Designing a minibinder against a two-component response regulator

A phenylalanine on one of the target's helices sits at the centre of this binding site, with a methionine and several serines for neighbours. The target is a two-component response regulator, and the starting binder is a 63-residue minibinder with three helices. All structures and changes in binding described here are computed, not measured.

Target sequence: MTSNQLSNESTCCQDKSSHLSDDSSGITPESLIIHIIDDEESVRMSCGFLISSLGLSTQVWASALTFLQQVNIYRPAVIVSDLMMPEMSGQALQVHLSQQDSSMALIALTGNGEIADAVNMLKQGAADYLEKPINSRRLQEALACAQDLTLKRATLYDIKKLYAQLTDKEKQVANELLEGNLNKNIADHLDVSVRTVEVHRSQVMKKMQSQHVSELIQKLVLLDA

Starting binder: SEEIRRESREFVRWLLKEQGLESPDPEENERGFERRFPAFLEWLDKFQKEGGTLEEFFNAVLN

That phenylalanine is the target's Phe49, and in the starting model the binder's Leu15, Phe40, Trp43 and Val61 gather around it. The binder's second and third helices lie along the target from Glu41 to Ser53, while the end of its first helix and the following loop reach the target's Ile134, Ser136 and Arg137. Every swap is in the binder, and each mutant is made from the best design so far and compared with it.

1. Val12→Ala, in the first helix, is predicted to be very harmful. Val12 has no steady contact with the target, yet the mutant cannot be placed on it with confidence. The contacts do not explain this, though the valine may help hold the binder's own helices together.

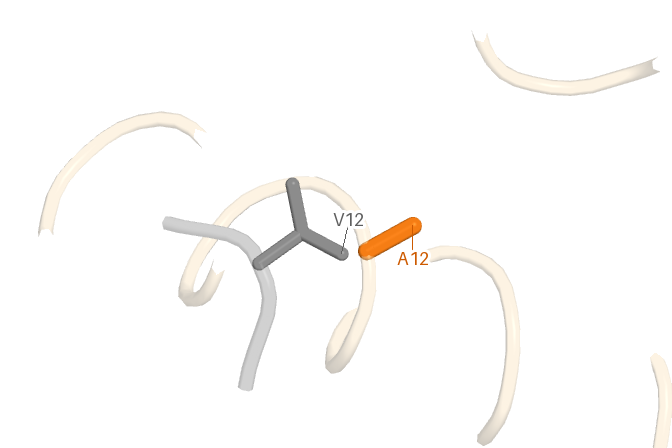
The Val12→Ala swap, with no target residue near enough to draw; in the close-ups the old side chain is gray, the new one orange and target residues blue. Each close-up shows one of several predicted models, with close polar atoms joined by dashes; the text counts only contacts that most of the models share.

2. Ala60→Gly, in the third helix, gives a poorer predicted binder. The alanine rests against the target's Ser42, and its backbone hydrogen-bonds to the target's Ser46; with glycine, the binding position becomes uncertain. Glycine has the same backbone groups, so the likelier costs are the missing methyl and a floppier helix.

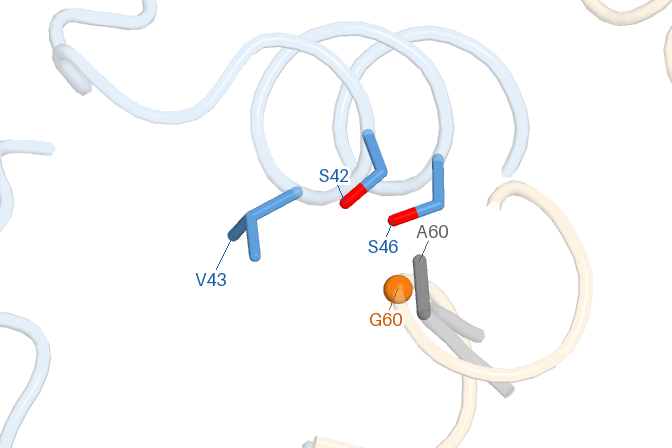
Ala60→Gly beside the target's Ser42, Val43 and Ser46.

3. Pro38→Asn, in the second helix, is predicted to be very helpful. Neither residue makes steady contact with the target, although the binder's Gln19 gains a hydrogen bond to the target's Ser136 side chain. Proline lacks the backbone NH that a helix needs, so removing it plausibly steadies a helix that carries much of the interface. This mutant becomes the best design so far.

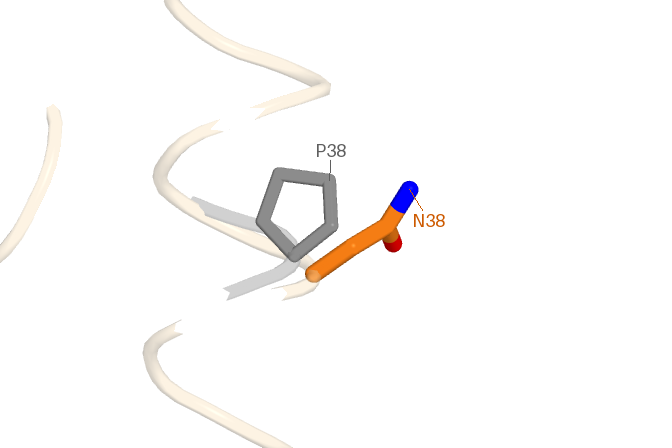
Pro38→Asn, with no target residue close enough to show.

4. Phe40→Leu, in the second helix, makes a much poorer predicted binder. Phe40 lies against the target's Phe49, and without it no reliable complex emerges. Leucine is hydrophobic too, which suggests that the size or flat shape of the ring matters here.

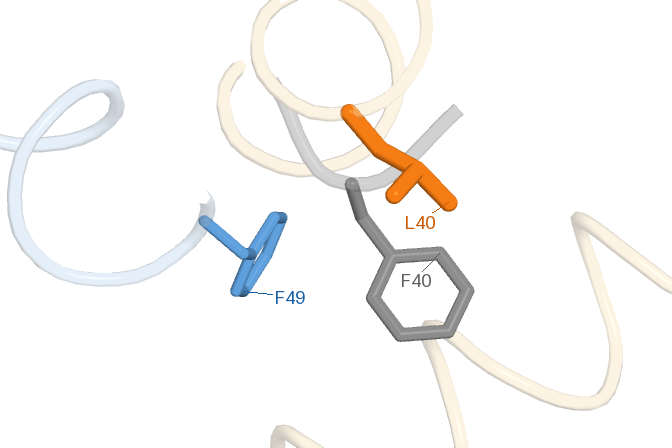
Phe40→Leu next to the target's Phe49.

5. Arg36→Tyr + Lys46→Leu, both in the second helix, together give a better predicted binder. Arg36 touches only the target's Ser53, whereas the tyrosine keeps that contact, reaches Phe49 and hydrogen-bonds to Ser136. Lys46 leans on the target's Met45, which the leucine only grazes. The binder's Gln19 moves its bond from the side chain of Ser136 to the backbone, and Ala60 loses its bond to the target's Ser46. A ring tipped with a hydroxyl seems well suited to a spot between a phenylalanine and serines, but the credit cannot be divided between the swaps. Both are carried forward.

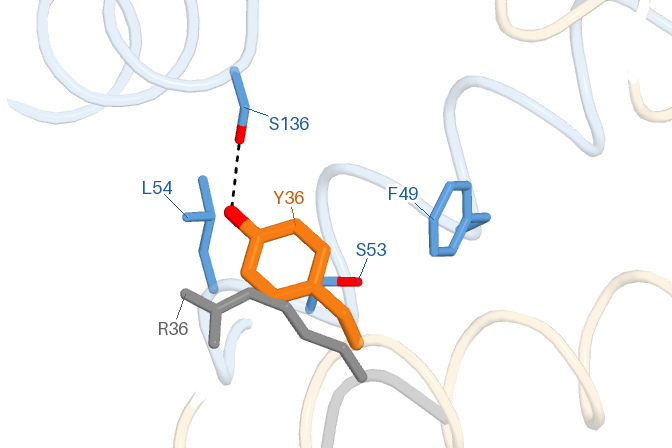
Arg36→Tyr with the target's Phe49, Ser53, Leu54 and Ser136.

6. Ala39→Ile, in the second helix, is predicted to do a great deal of harm. The alanine sits against the target's Ser52 and Ser53, but isoleucine touches only Ser52. The binder's Tyr36 also loses its bond to Ser136, although Ala60 regains its backbone bond. Isoleucine branches right beside the backbone, and that rigid bulk may keep the helices from seating closely.

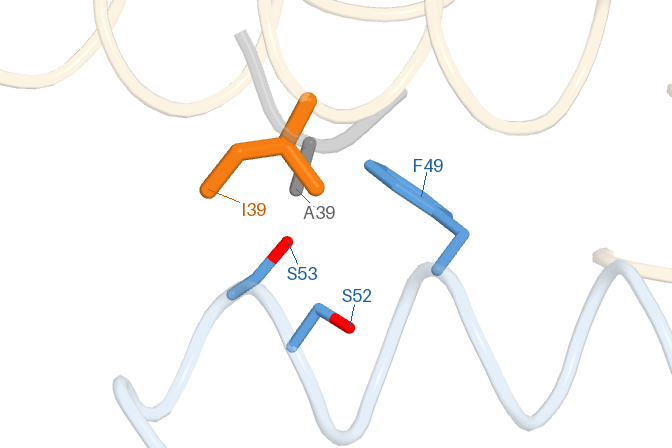
Ala39→Ile facing the target's Phe49, Ser52 and Ser53.

7. Tyr36→Thr + Leu46→Gly yields a far poorer predicted binder. Threonine still touches the target's Phe49 and Ser53 but makes no bond to Ser136, and glycine gives up the light contact with Met45. The backbone bond from the binder's Ala60 returns without rescuing the design. The shorter reach at position 36 and a helix loosened by glycine could each contribute, and this pair does not separate them.

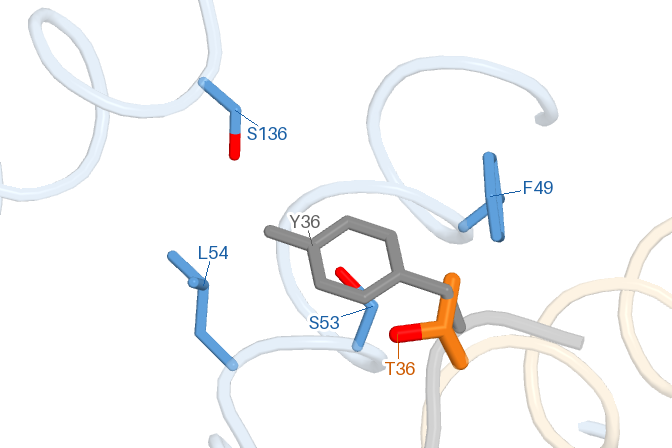
Tyr36→Thr with the target's Phe49, Ser53, Leu54 and Ser136.

8. Glu50→Ser, in the second helix, is predicted to be harmful. Glu50 lies against the target's Glu41, putting like charges close together, and serine replaces that arrangement with a hydrogen bond. On paper this is an improvement, so the contacts do not account for the result. Glutamate's longer side chain and greater preference for helices may outweigh the repulsion.

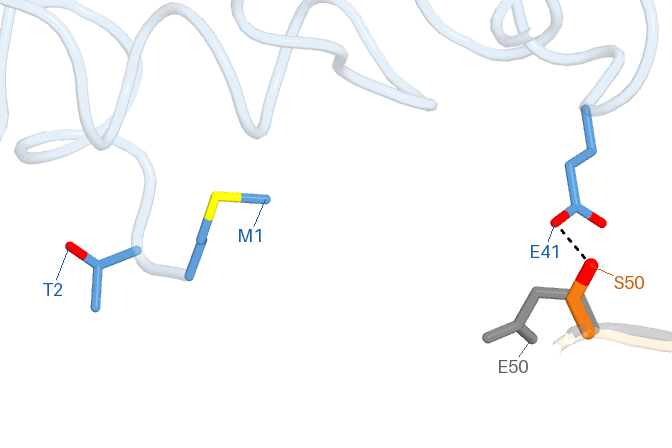
Glu50→Ser near the target's Glu41, Met1 and Thr2.

9. With Trp43→Thr, in the second helix, the mutant is a much poorer predicted binder. The tryptophan spreads across the target's Met45, Gly48, Phe49, Ser52 and Val60, and hydrogen-bonds to Ser52 and the backbone of Gly48. With threonine, the model finds no convincing placement. The target's Gly48 has no side chain and presumably leaves a hollow that an indole fills and a small residue cannot.

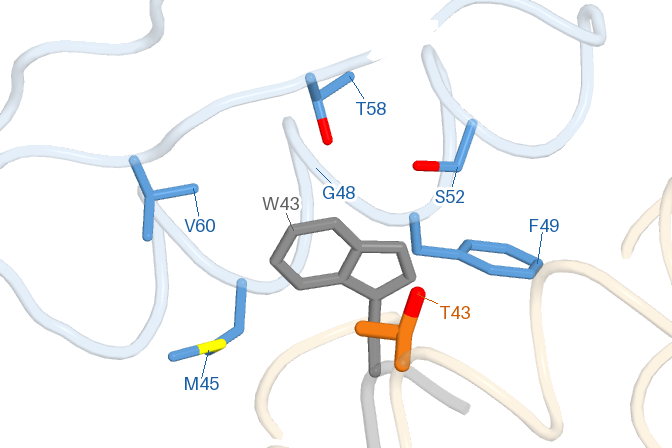
Trp43→Thr among the target's Met45, Gly48, Phe49, Ser52, Thr58 and Val60.

10. Leu21→Lys, in the loop after the first helix, is predicted to be strongly harmful. In the best design so far, Leu21 lies against the target's Arg137; lysine hydrogen-bonds to Ser136 instead. The binder's Gln19 and Tyr36 lose their bonds to Ser136 and Gly20 loses its backbone bond to Arg137, while Ala39 picks up a contact with Phe49. A positive charge beside the arginine probably unsettles this whole corner.

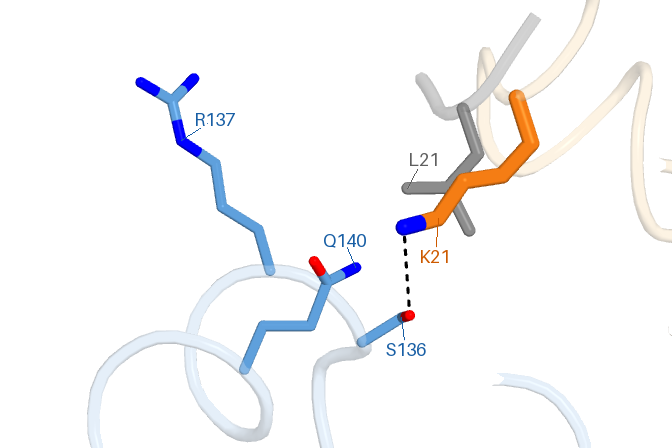
Lysine in place of Leu21, by the target's Ser136, Arg137 and Gln140.

11. Ala60→Gln gives a far poorer predicted binder. The alanine's snug contact with the target's Ser42 gives way to a complex that cannot be modelled with confidence. The helices seem to pass too closely here for a long side chain, even one able to hydrogen-bond with serine.

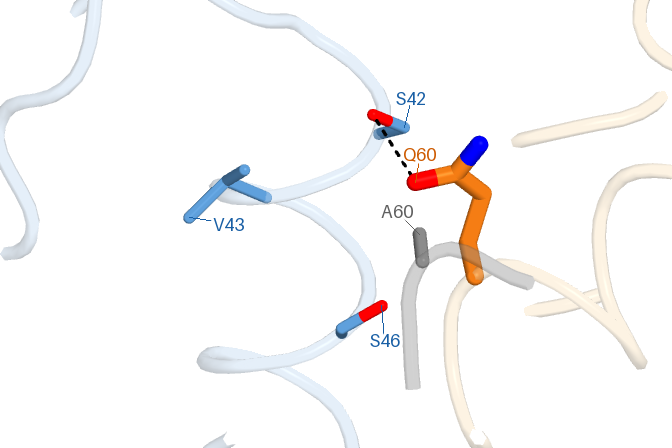
Ala60→Gln beside the target's Ser42, Val43 and Ser46.

12. Val61→Glu, in the third helix, is predicted to be harmful. Valine nestles against the target's Ser46 and Phe49, whereas glutamate leaves Phe49 and only brushes Ser46 and Pro133. A carboxylate is likely a poor substitute for a hydrophobic group at the edge of that ring.

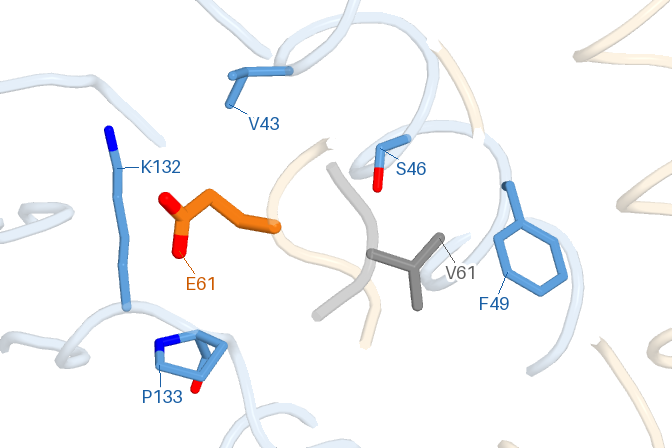
Val61→Glu with the target's Val43, Ser46, Phe49, Lys132 and Pro133.

13. Trp43→Tyr makes a much poorer predicted binder. Tyrosine still covers the target's Met45, Gly48 and Phe49 and finds a hydrogen bond to the target's Thr58, but it loses the contacts with Ser52 and Val60 and the bond to Gly48. Elsewhere in the binder, Ala39 reaches Phe49 and Ala60 regains its backbone bond, while Gln19 and Tyr36 lose their bonds to Ser136. Taken with the threonine result, this suggests the site needs the indole's breadth and its NH donor.

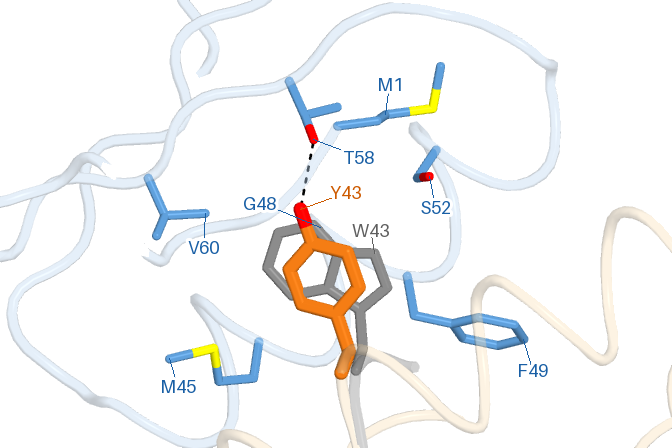
Trp43→Tyr among the target's Met45, Gly48, Phe49, Ser52, Thr58 and Val60.

14. Ala60→His is predicted to be very harmful. Where alanine fits against the target's Ser42, the ring leaves the binder without a dependable placement. Glycine, glutamine and histidine all fare worse than alanine, as would be expected if the gap takes a methyl and little more.

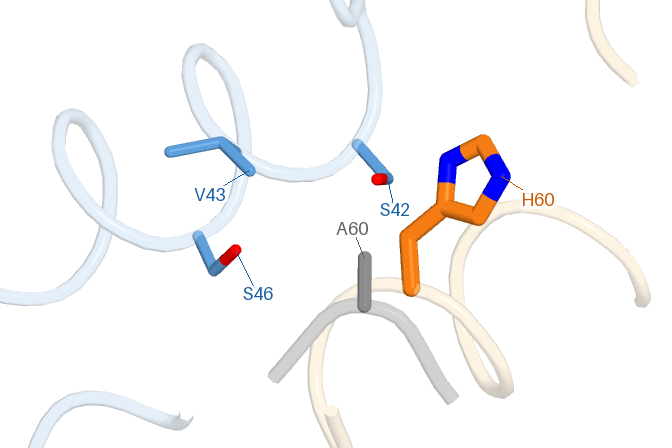
Ala60→His beside the target's Ser42, Val43 and Ser46.

15. Phe58→Lys, in the third helix, is predicted to be helpful. Neither side chain touches the target steadily, so the interface offers no explanation. If the position is exposed, lysine may suit it better than a hydrophobic ring, particularly with the binder's Glu55 a turn away. The swap joins the best design so far.

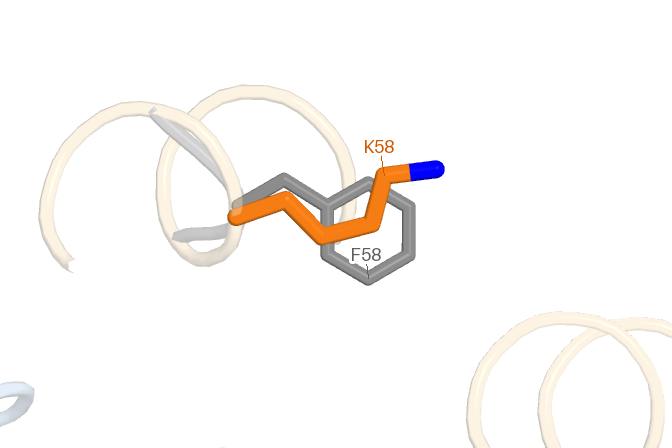
Phe58→Lys, with no target residue near enough to appear.

16. Phe40→Lys produces a far poorer predicted binder. The contact with the target's Phe49 disappears and the binder docks differently, with lysine forming a salt bridge to the target's Asp128 and a hydrogen bond to the backbone of Ala127. These bonds belong to another arrangement and do not make up for the loss. As with leucine, removing the ring appears to undermine the original fit.

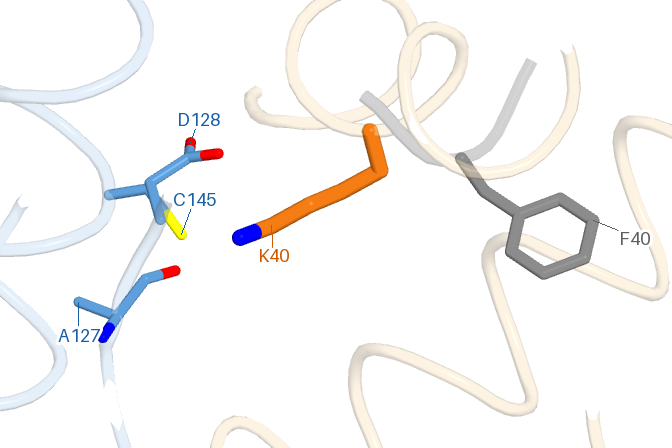
Phe40→Lys with the target's Ala127, Asp128 and Cys145, the old binder laid onto the new pose.

17. Ala39→Lys is predicted to be harmless, with no clear gain either. Lysine keeps the alanine's contacts with the target's Ser52 and Ser53, while the binder's Leu21 comes to touch Ser136 and its Arg35 to touch Ser53. A flexible, unbranched chain can presumably bend away toward solvent, which points to branching more than size as isoleucine's problem. The swap is not kept.

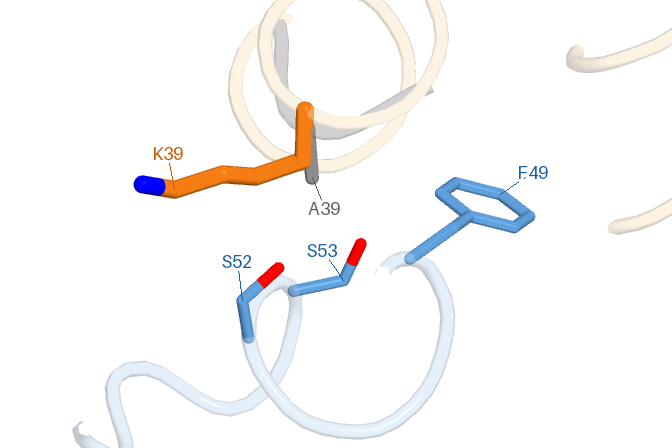
Ala39→Lys facing the target's Phe49, Ser52 and Ser53.

The best design overall is mutant 15, which carries Arg36→Tyr + Pro38→Asn + Lys46→Leu + Phe58→Lys. It is a far better predicted binder than the starting design, and its interface is modelled with confidence.

Final binder: SEEIRRESREFVRWLLKEQGLESPDPEENERGFERYFNAFLEWLDLFQKEGGTLEEFKNAVLN

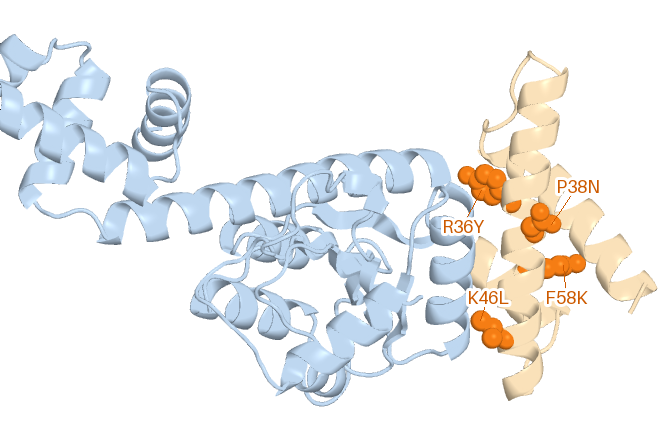
The final complex, with the target pale blue, the binder pale orange and the side chains that differ from the start as orange spheres.

For this target, the predictions favor a hydrophobic cluster around its Phe49. The binder's Trp43 and Phe40 anchor that cluster, with Val61 at the edge, and no replacement tried matches them. Leu15 also touches Phe49, and Phe47 and Phe57 cover the target's Met45, though these binder residues are untested. Toward the target's Ser136 and Arg137, the models favor an uncharged Leu21, the hydrogen bonds from Gln19 and Gly20, and tyrosine at binder position 36, which is supported only in combination with Leu46.

Where the helices pass closely, the predictions favor alanine at binder position 60 and an unbranched residue, alanine or lysine, at 39. They prefer Glu50 to serine despite the target's nearby Glu41. Away from the interface, they favor keeping Val12, replacing the proline at 38 with asparagine and placing lysine at 58. The changes they warn against are shrinking the aromatic anchors, putting charge against the target's Phe49 or lysine beside its Arg137, and trading a close fit for a new hydrogen bond.